# Substitutions in an antibody Fv directed at a pyridoxamine 5'-phosphate oxidase N-terminal domain-containing protein

The surface covered by the binder, an antibody Fv, lay on a pyridoxamine 5'-phosphate oxidase N-terminal domain-containing protein from Actinomycetes. It comprised a short, largely nonpolar strand, neighbouring helices and loops rich in aspartate and arginine. All structures were computer models, and all effects on binding were predicted from them rather than measured.

Target sequence: MTSAQERFGSARVARLATVGSNPAGSNPVGSNTVESNTVGSETVPHLVPIVFALDSDGRTDAIYSCVDHKPKRTQRLRRLANIAANPAVSLLVDHYDDDWTALWWVRVDGRAAVVDADSPAGSTAIDVLAEKYAQYRTDRPDGPVIVVRDLRWHEWVARP

Starting Fv: VH: QVQLVQSGGEVKKPGASVKVSCKASGYISTGLYSSWVRQAPGQGLEWMGWIDPYIDMTKYAQKVQGRVSMTIDTHTSTANMELRSLRSDDTAVYYCAKEVIIIKPDGEYTNTAVWGQGTTVTVSS VL: DVVMTQSPLSLPVTLGQPASISCRSSQSLAKGNRKRPLSWFQQRPGQSPRRLIYKTSNRASGVPDRFSGSGSGTDFTLKISRVEAEDVGVYYCMQTLNSTYTFGGGTKVEIK

Computed backbone of the complex, before any changes:
């Protein structure tokens, strides 16, 4: 495992960025001409914190995150809709310290898919997540699982 | 609406191989892995194996272990199953099945399984 | 391997009446803190199978609410509250314990 992979994998929370788009017919407010440049979809960024696990000991590297099965099961999850429409994602972990020689960040770019908890990939991902988070050993998730592959690593580490 | 379309039926001699393809078409949001199931004439369903490209893993039923290979091309949404060293008791209808998660624009999701139409493989001398 | 045993093998039913199909596994499907994915499938005459129930009791998309699943451990049941003519066919349970899948032998539902 590289230094970037070790820093990222040790973190407890990452920020997941997904790309949303407005459906066709979502125009900016106030557009009223046929020749206006308001036609077409609008790209919208979406950023949320996630718990996750890096699986780097298997045949391929992957990052897993599952959707909590909270009592509000009708809750919409924008990240799932975004991934279904556009699988390109980024994940960021960083470290801030008032000693700026200790700063770093790691970004991972990849392609995400949403799989069922009971699929082979979903079950494997939840097992790996449960190794990292005791909450998942106590109350195993049964909702959708995000699997990120085709990982491309970027890091910055401050120097003394 | 998701559909799985399989390759056409085949007649084979014992000792030959057969490759059955399965292409997903229609609206597919995410969640693409393939399971293969066969059904001999007048018999029940028999699981042959699955392939999951998201973890680069396959699992085969013990009865066909060593004779079967499964692949999936996620770019073309096409799964293939090859069964080698055919015997007369491999005569069956072969189905592909995929678990599909359909995610609506509002973030709601549904889980379903979709089955192909089946591919008849007849092994006779 | 886990063996799935269904009963009855043949189930003649009267339209509008309830029907019940049993499935028993050779091993408990409740391993550790995992709750088991037992599925039920329907195969109408001349058609491909379709999934009715997953995770023991969840109806798949588009499945009428007259179908319900229940059970735990080794004993599982599929119920049809009011049988309709379109319910004729063969019903299979399936387990996915240890990532190997096993079907039951099937139950043929026919109208009397």
């Amino acid at each position: 495992m590289t230094s970037a992979q070790e820093r990222f994998g040790s973190a407890r929370v990452a920020r997941l960025a997904t790309v949303g788009s407005n459906p066709a017919g979502s125009n900016p407010v106030g557009s009223n001409t046929v020749e206006s440049n308001t036609v077409g979809s609008e790209t919208v960024p979406h950023l949320v914190p996630i718990v996750f696990a890096l699986d780097s000991d298997g045949r391929t590297d992957a990052i897993y995150s599952c959707v909590d099965h909270k009592p509000k099961r009708t809750q919409r999850l924008r990240r799932l809709a975004n991934i279904a429409a556009n699988p390109a994602v980024s994940l960021l972990v960083d470290h801030y310290d008032d000693d700026w020689t200790a700063l770093w960040w790691v970004r991972v770019d990849g392609r995400a898919a949403v799989v069922d908890a009971d699929s082979p990939a979903g079950s494997t991902a939840i097992d790996v997540l449960a190794e990292k988070y005791a909450q998942y050993r106590t109350d195993r998730p049964d909702g959708p699982v995000i699997v990120v592959r085709d990982l491309r690593w970027h890091e910055w580490v401050a120097r003394p | 609406q998701v559909q799985l379309v399989q390759s056409g039926g085949e007649v084979k001699k014992p000792g030959a191989s057969v490759k059955v393809s399965c292409k997903a078409s229609g609206y597919i949001s995410t969640g693409l892995y393939s399971s293969w199931v066969r059904q001999a004439p007048g018999q029940g369903l028999e699981w042959m194996g699955w392939i999951d490209p998201y973890i680069d893993m396959t699992k085969y039923a013990q009865k066909v272990q060593g004779r079967v290979s499964m692949t999936i091309d996620t770019h073309t949404s096409t799964a293939n199953m090859e069964l080698r060293s055919l015997r007369s008791d491999d005569t069956a209808v072969y189905y592909c099945a995929k678990e599909v998660i359909i995610i609506k624009p509002d973030g709601e999701y549904t889980n379903t399984a979709v089955w192909g139409q089946g591919t008849t493989v007849t092994v006779s001398s | 391997d886990v063996v799935m045993t269904q009963s009855p093998l043949s189930l003649p039913v009267t339209l509008g009446q309830p029907a019940s199909i049993s499935c028993r596994s050779s091993q408990s499907l409740a391993k550790g803190n995992r709750k088991r994915p037992l599925s039920w499938f329907q195969q109408r005459p001349g058609q491909s199978p379709r999934r009715l129930i997953y995770k023991t009791s969840n109806r798949a998309s588009g499945v009428p609410d007259r179908f319900s699943g229940s059970g735990s451990g080794t004993d599982f049941t599929l119920k049809i509250s009011r049988v309709e003519a379109e319910d004729v066919g063969v019903y299979y349970c399936m387990q996915t314990l240890n990532s190997t899948y096993t079907f039951g032998g099937g139950t043929k539902v026919e109208i009397k």

Residues were numbered sequentially along each chain, without an antibody numbering scheme. Initially, heavy-chain CDR-H2 covered target Pro120 and Ala121 and reached Arg149, while CDR-H3 lay along target Val114 to Asp116 and the helix bearing Leu80. The light chain faced target Asp118 and the loop around Arg140. Each mutant was built from, and compared with, the current lead, at first the starting Fv.

## 1. Heavy-chain Y54N and E108S

The mutant with heavy-chain Y54N and E108S was a stronger predicted hit than the starting Fv. In CDR-H2, Tyr54 had rested against target Ala113 and Val115, whereas the smaller, polar Asn only grazed these and Ala121, Val147 and Arg149. In CDR-H3, Glu108 had made no lasting contact, and Ser brushed target Leu77. Heavy-chain Gly31 lost its backbone hydrogen bond to target Val114.

The contacts did not explain the gain, although removing a negative charge near a leucine may have helped. The mutant became the current lead.

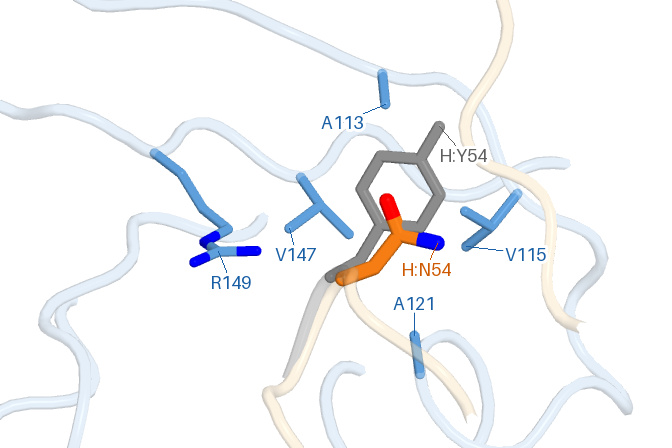
Heavy-chain Y54N is shown with target Ala113, Val115, Ala121, Val147 and Arg149, with the old side chain gray, the new one orange and the target's residues blue. In every panel, a dashed line is a polar contact in that particular model; the text counts only contacts that most of the models share.

## 2. Heavy-chain D56H, I101V and G107L

Between the current lead and the heavy-chain D56H/I101V/G107L mutant, the better predicted binder was the lead, which was kept. Asp56 in CDR-H2 had formed a salt bridge with target Arg149 and a hydrogen bond with Thr60. His lay against Arg149 and hydrogen-bonded to it, but offered no negative charge. In CDR-H3, Val101 preserved contact with target Val115 and Asp116, and Leu107 added contacts with target Thr74, Leu77 and Arg78.

Heavy-chain Pro53 lost its backbone hydrogen bond to target Arg149, and heavy-chain Ile103 left target Ala84 and Val114. These losses and the missing salt bridge may have outweighed the new packing.

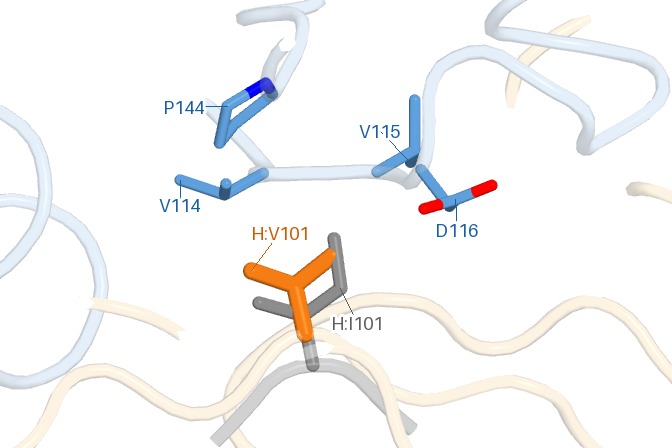
Heavy-chain I101V is shown with target Val114, Val115, Asp116 and Pro144.

## 3. Heavy-chain I101L with light-chain K31R and R34K

The mutant carrying heavy-chain I101L and light-chain K31R and R34K probably bound about as well as the current lead, according to the prediction. Leu101 stayed on target Val115, exchanging Asp116 for Val114 and Pro144. In CDR-L1, Arg31 gained contact with target Arg140 but, like the lysine before it, put two positive charges close together. Lys34 kept the salt bridge to target Asp139 while losing the arginine's contacts with Arg140. These conservative substitutions were not retained.

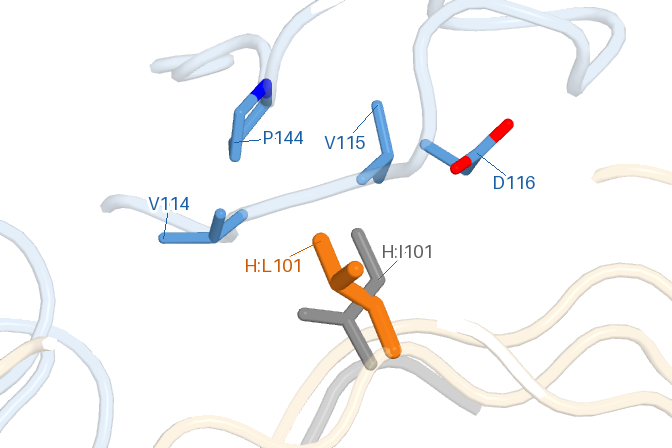
Heavy-chain I101L is shown beside target Val114, Val115, Asp116 and Pro144.

## 4. Heavy-chain D52E and I101K

Together, heavy-chain D52E and I101K greatly reduced predicted affinity, and the mutant was discarded. It could not be placed reliably on the target, so its contacts were unknown. In the lead, Asp52 of CDR-H2 fitted against target Pro120 and Ala121 and hydrogen-bonded to the Ala121 backbone, an arrangement that the longer Glu might not reproduce. Lys101 would bring a charge to where Ile had covered target Val115, albeit near Asp116. Either substitution could have been responsible.

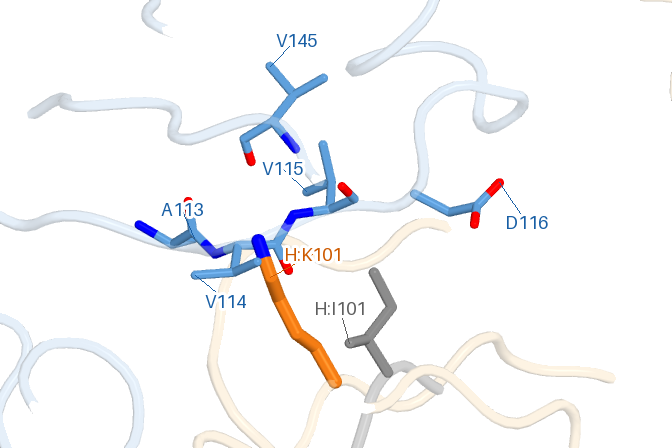
Heavy-chain I101K, with the mutant laid onto the earlier design's pose, is shown with target Ala113, Val114, Val115, Asp116 and Val145.

## 5. Heavy-chain T30F, I55S and I103E

With heavy-chain T30F, I55S and I103E, the Fv was a far weaker predicted hit than the current lead, which stood. No dependable binding mode emerged. Thr30 in CDR-H1 had only skimmed target Ala113 and Val114, but both isoleucines had been well engaged: Ile55 with target Pro120, Ala121 and Thr124, and Ile103 with target Leu80, Ala84 and Val114. Shrinking one and placing a carboxylate at the other plausibly removed important hydrophobic packing, though the bulky Phe30 may also have interfered.

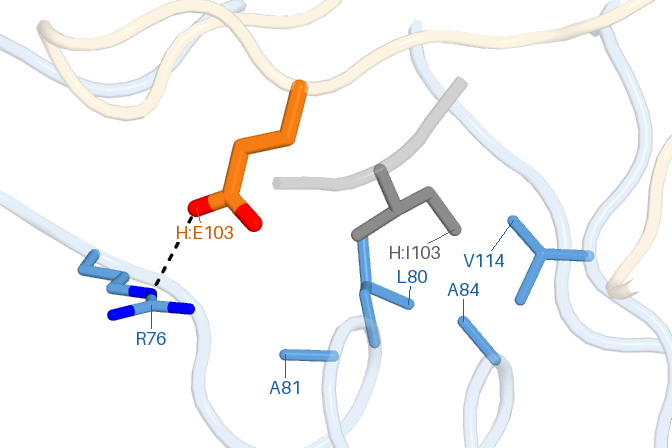
Heavy-chain I103E is shown with target Arg76, Leu80, Ala81, Ala84 and Val114.

## 6. Heavy-chain N54Y with light-chain P37R

When heavy-chain N54Y and light-chain P37R were tested together, the prediction favored the current lead, which was retained. The restored Tyr54 again covered target Ala113 and Val115, and its backbone hydrogen-bonded to Arg149. In CDR-L1, Arg37 formed a salt bridge with target Asp118, which Pro had scarcely reached, but also approached the positive Arg140.

Repulsion or the loss of proline's rigidity may have offset the added contacts. The result also fitted a preference for Asn over Tyr at heavy-chain position 54, without isolating it.

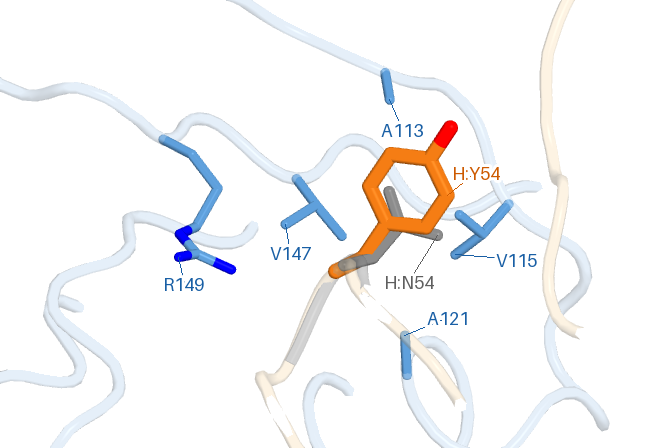
Heavy-chain N54Y is shown with target Ala113, Val115, Ala121, Val147 and Arg149.

## 7. Light-chain A30L, N33G and K35T

The light-chain A30L/N33G/K35T mutant probably bound better than the current lead, as modelled, and replaced it. Of these CDR-L1 positions, 30 and 35 made no persistent target contact before or after, and position 33 merely shifted its marginal contact from target Asp139 to Thr138.

Their neighbours changed more. Light-chain Gly32 gained a backbone-to-backbone hydrogen bond with target Arg140, and light-chain Lys31 settled against that residue. Heavy-chain Thr30 gained a hydrogen bond to target Val114, while heavy-chain Asp56 lost one to target Thr60. The substitutions may have acted by reshaping CDR-L1, since glycine permits backbone angles that most residues resist.

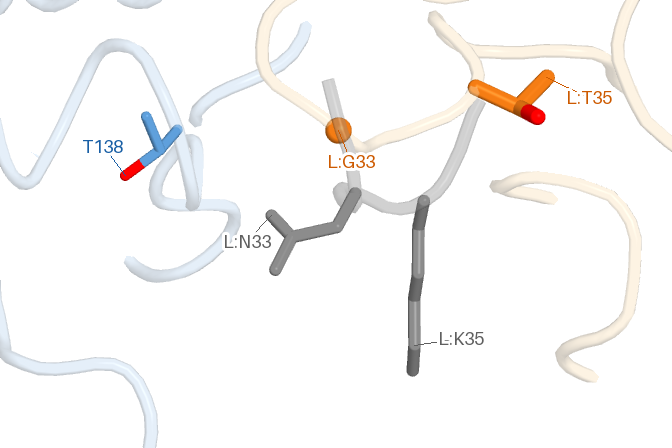
Light-chain N33G and K35T are shown with target Thr138, with the old binder laid onto the new pose.

## 8. Heavy-chain N54H and I101L with light-chain R34K

The combination of heavy-chain N54H and I101L with light-chain R34K was neutral for predicted affinity and was not carried forward. His54 kept the contact with target Val115 and the backbone hydrogen bond to Arg149 that Asn now made, and added Ala121. Leu101 added target Val114 to Val115 and Pro144. Light-chain Arg34 had paired with both target Asp139 and Asp142, whereas Lys paired only with Asp139, still holding the Arg140 backbone. Small gains and losses may have cancelled.

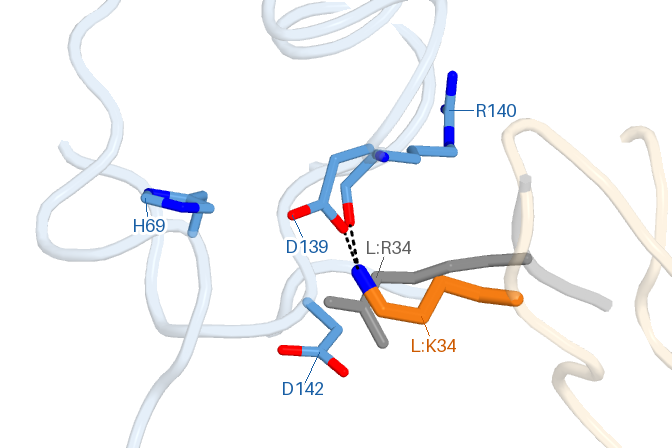
Light-chain R34K is shown with target His69, Asp139, Arg140 and Asp142.

## 9. Heavy-chain E99N and I101L with light-chain R34K

The Fv with heavy-chain E99N and I101L and light-chain R34K was a predicted hit comparable to the current lead, which remained in place. Glu99 in CDR-H3 had sat near the similarly charged target Asp116, and Asn removed this apposition without forming a lasting contact. Leu101 again reached target Val114, while light-chain Lys34 kept Asp139 but lost Arg140 and Asp142 on the target. Relieving the apparent repulsion brought no net benefit in this combination.

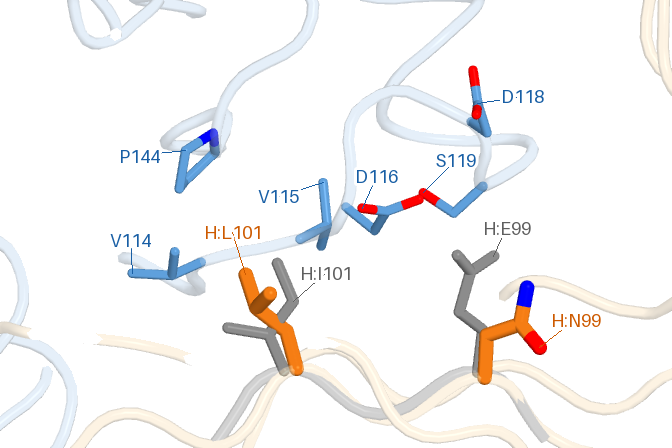
Heavy-chain I101L and E99N are shown with target Val114, Val115, Asp116, Asp118, Ser119 and Pro144.

## 10. Heavy-chain L32A, K104G and Y109P

Of the current lead and the heavy-chain L32A/K104G/Y109P mutant, the better predicted binder was the mutant, which became the new lead. Position 32 in CDR-H1 stayed clear of the target, and Gly104 in CDR-H3 gave up the lysine's faint contact with target Ala81. Tyr109 had lain against target Pro144, whereas Pro reached both Pro144 and Leu80. Heavy-chain Ile101 left target Pro144, and heavy-chain Thr30 lost its hydrogen bond to target Val114.

A compact nonpolar ring may have suited this patch, and the glycine and proline may have favored the bound shape of CDR-H3. Their separate contributions were unresolved.

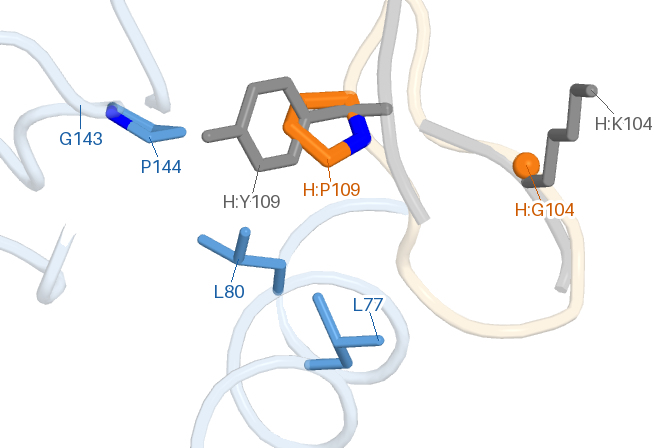
Heavy-chain Y109P and K104G are shown with target Leu77, Leu80, Gly143 and Pro144.

## 11. Heavy-chain S108V with light-chain T96K

The mutant with heavy-chain S108V and light-chain T96K was expected to bind about as well as the current lead and was not adopted. Val108 firmed up the serine's slight contact with target Leu77. Lys96 in CDR-L3 did likewise at target Asp118, but formed no salt bridge. Meanwhile, light-chain Lys55 lost its salt bridge to Asp118, and light-chain Arg34 its hydrogen bond to the target Arg140 backbone, perhaps offsetting the added packing.

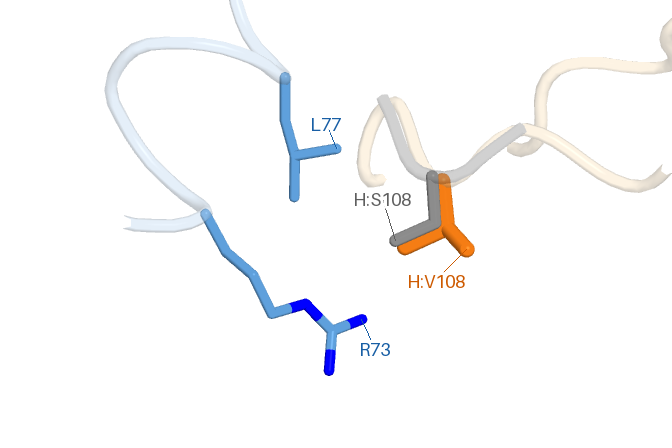
Heavy-chain S108V is shown with target Arg73 and Leu77.

## 12. Heavy-chain P109I with light-chain T96R and Y101W

Heavy-chain P109I with light-chain T96R and Y101W left predicted affinity essentially unchanged, and the lead was kept. Ile109 held target Pro144 but not Leu80. In CDR-L3, Arg96 hydrogen-bonded to the backbone of target Asp118 and Trp101 leaned on target Pro120, where the previous residues had made only glancing contact. Proline was thus dispensable at heavy-chain position 109, at least alongside these light-chain changes.

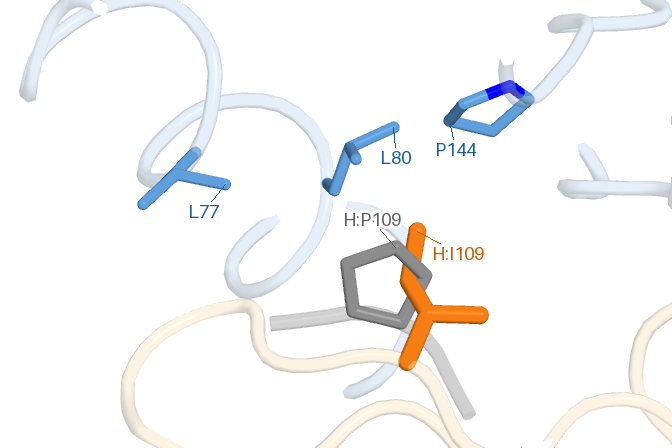
Heavy-chain P109I is shown with target Leu77, Leu80 and Pro144.

## 13. Heavy-chain I101L with light-chain R34K and P37V

A mutant combining heavy-chain I101L with light-chain R34K and P37V was predicted to match the current lead and did not replace it. Leu101 added target Pro144 to Val115 and Asp116. Light-chain Lys34 retained only the salt bridge to target Asp142, and Val37 lost the proline's contact with target Asp118, which light-chain Arg36 and Lys55 now lay against. Light-chain Lys31 traded its salt bridge with target Asp127 for a hydrogen bond to Ser123. CDR-L1 therefore seemed able to engage this polar surface in several ways.

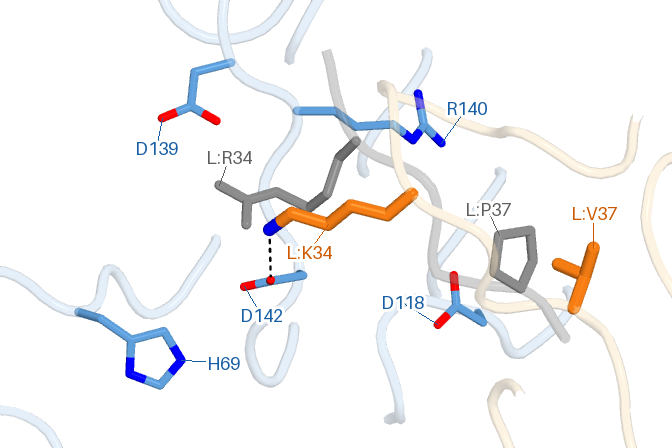
Light-chain R34K and P37V are shown with target His69, Asp118, Asp139, Arg140 and Asp142.

## 14. Heavy-chain D52T and D56S with light-chain Y101S

Heavy-chain D52T and D56S with light-chain Y101S sharply reduced predicted affinity, and none was retained. Thr52 lost the hydrogen bond to the target Ala121 backbone and hardly reached Pro120 or Ala121. Ser56 lost both the salt bridge to target Arg149 and the backbone hydrogen bond to Arg59. Light-chain Ser101 withdrew from the tyrosine's marginal contacts with target Asp118 and Pro120.

Heavy-chain Asn54 and Ile55 also lost target Val115 and Pro120, respectively. This suggested that the two aspartates positioned CDR-H2, although neither was changed alone.

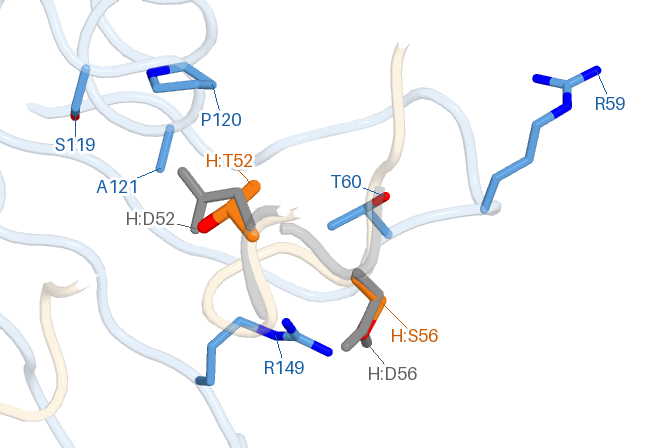
Heavy-chain D52T and D56S are shown with target Arg59, Thr60, Ser119, Pro120, Ala121 and Arg149.

## 15. Heavy-chain P53G and G107Q

With heavy-chain P53G and G107Q, the Fv was a weaker predicted hit than the current lead, which was kept. Gly53 lost the backbone hydrogen bond that Pro had made to target Arg149, possibly because CDR-H2 became more flexible. Gln107 lodged against target Ala81, where Gly had only skirted the helix, and heavy-chain Tyr33 lost contact with target Ser119. As in mutant 2, a larger residue at heavy-chain position 107 accompanied a weakened hold on target Arg149, so its own cost remained uncertain.

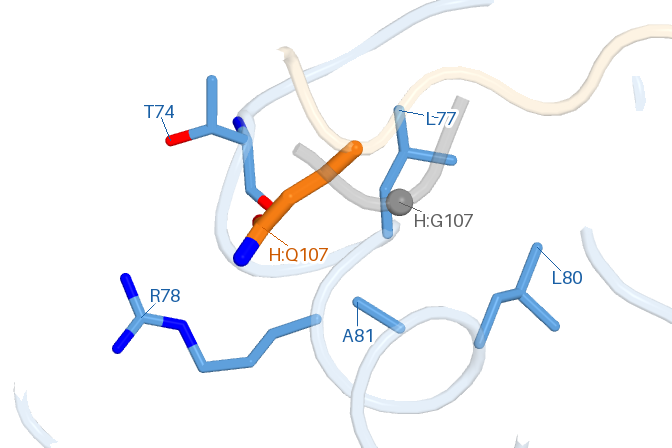
Heavy-chain G107Q is shown with target Thr74, Leu77, Arg78, Leu80 and Ala81.

## Final design and the target's preferences

Mutant 10 was the best design overall, with a confidently modelled interface and far better predicted binding than the starting Fv. It carried heavy-chain L32A, Y54N, K104G, E108S and Y109P, and light-chain A30L, N33G and K35T.

Final Fv: VH: QVQLVQSGGEVKKPGASVKVSCKASGYISTGAYSSWVRQAPGQGLEWMGWIDPNIDMTKYAQKVQGRVSMTIDTHTSTANMELRSLRSDDTAVYYCAKEVIIIGPDGSPTNTAVWGQGTTVTVSS VL: DVVMTQSPLSLPVTLGQPASISCRSSQSLLKGGRTRPLSWFQQRPGQSPRRLIYKTSNRASGVPDRFSGSGSGTDFTLKISRVEAEDVGVYYCMQTLNSTYTFGGGTKVEIK

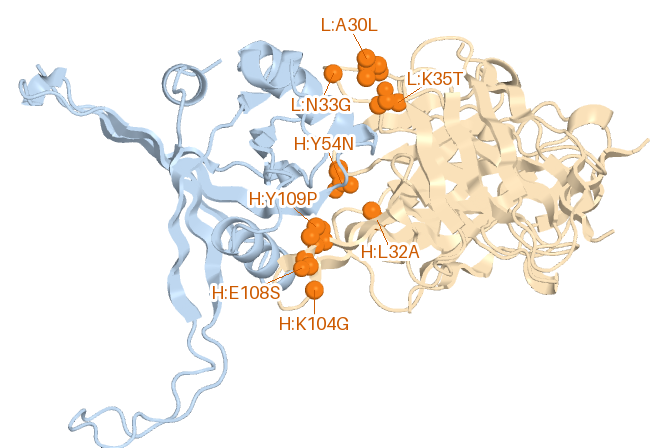
The whole final complex is shown with the target pale blue, the binder pale orange and the side chains that differ from the start as orange spheres.

Because substitutions were always made in groups, preferences at single positions remained inferences. The predictions favored a heavy chain with Asp52 at the backbone of target Ala121, and Pro53 and Asp56 at target Arg149, while heavy-chain Tyr33, Trp50 and Ile55 surrounded target Pro120. Heavy-chain position 54 accommodated Asn or His. In CDR-H3, they favored nonpolar side chains: Ile or Leu at 101 over target Val115, Ile103 against target Leu80, Ala84 and Val114, and Pro or Ile at 109 beside target Pro144.

In the light chain, the favored designs had Gly33 within CDR-L1, Arg or Lys at 34 facing target Asp139 and Asp142, and Lys55 near target Asp118. Extra contacts at heavy-chain 108 or in CDR-L3 brought no net gain. The predictions argued against replacing the CDR-H2 aspartates or proline, putting polar or charged residues at heavy-chain 55, 101 or 103, and, less certainly, enlarging heavy-chain Gly107 or placing arginine at light-chain 37 near target Arg140.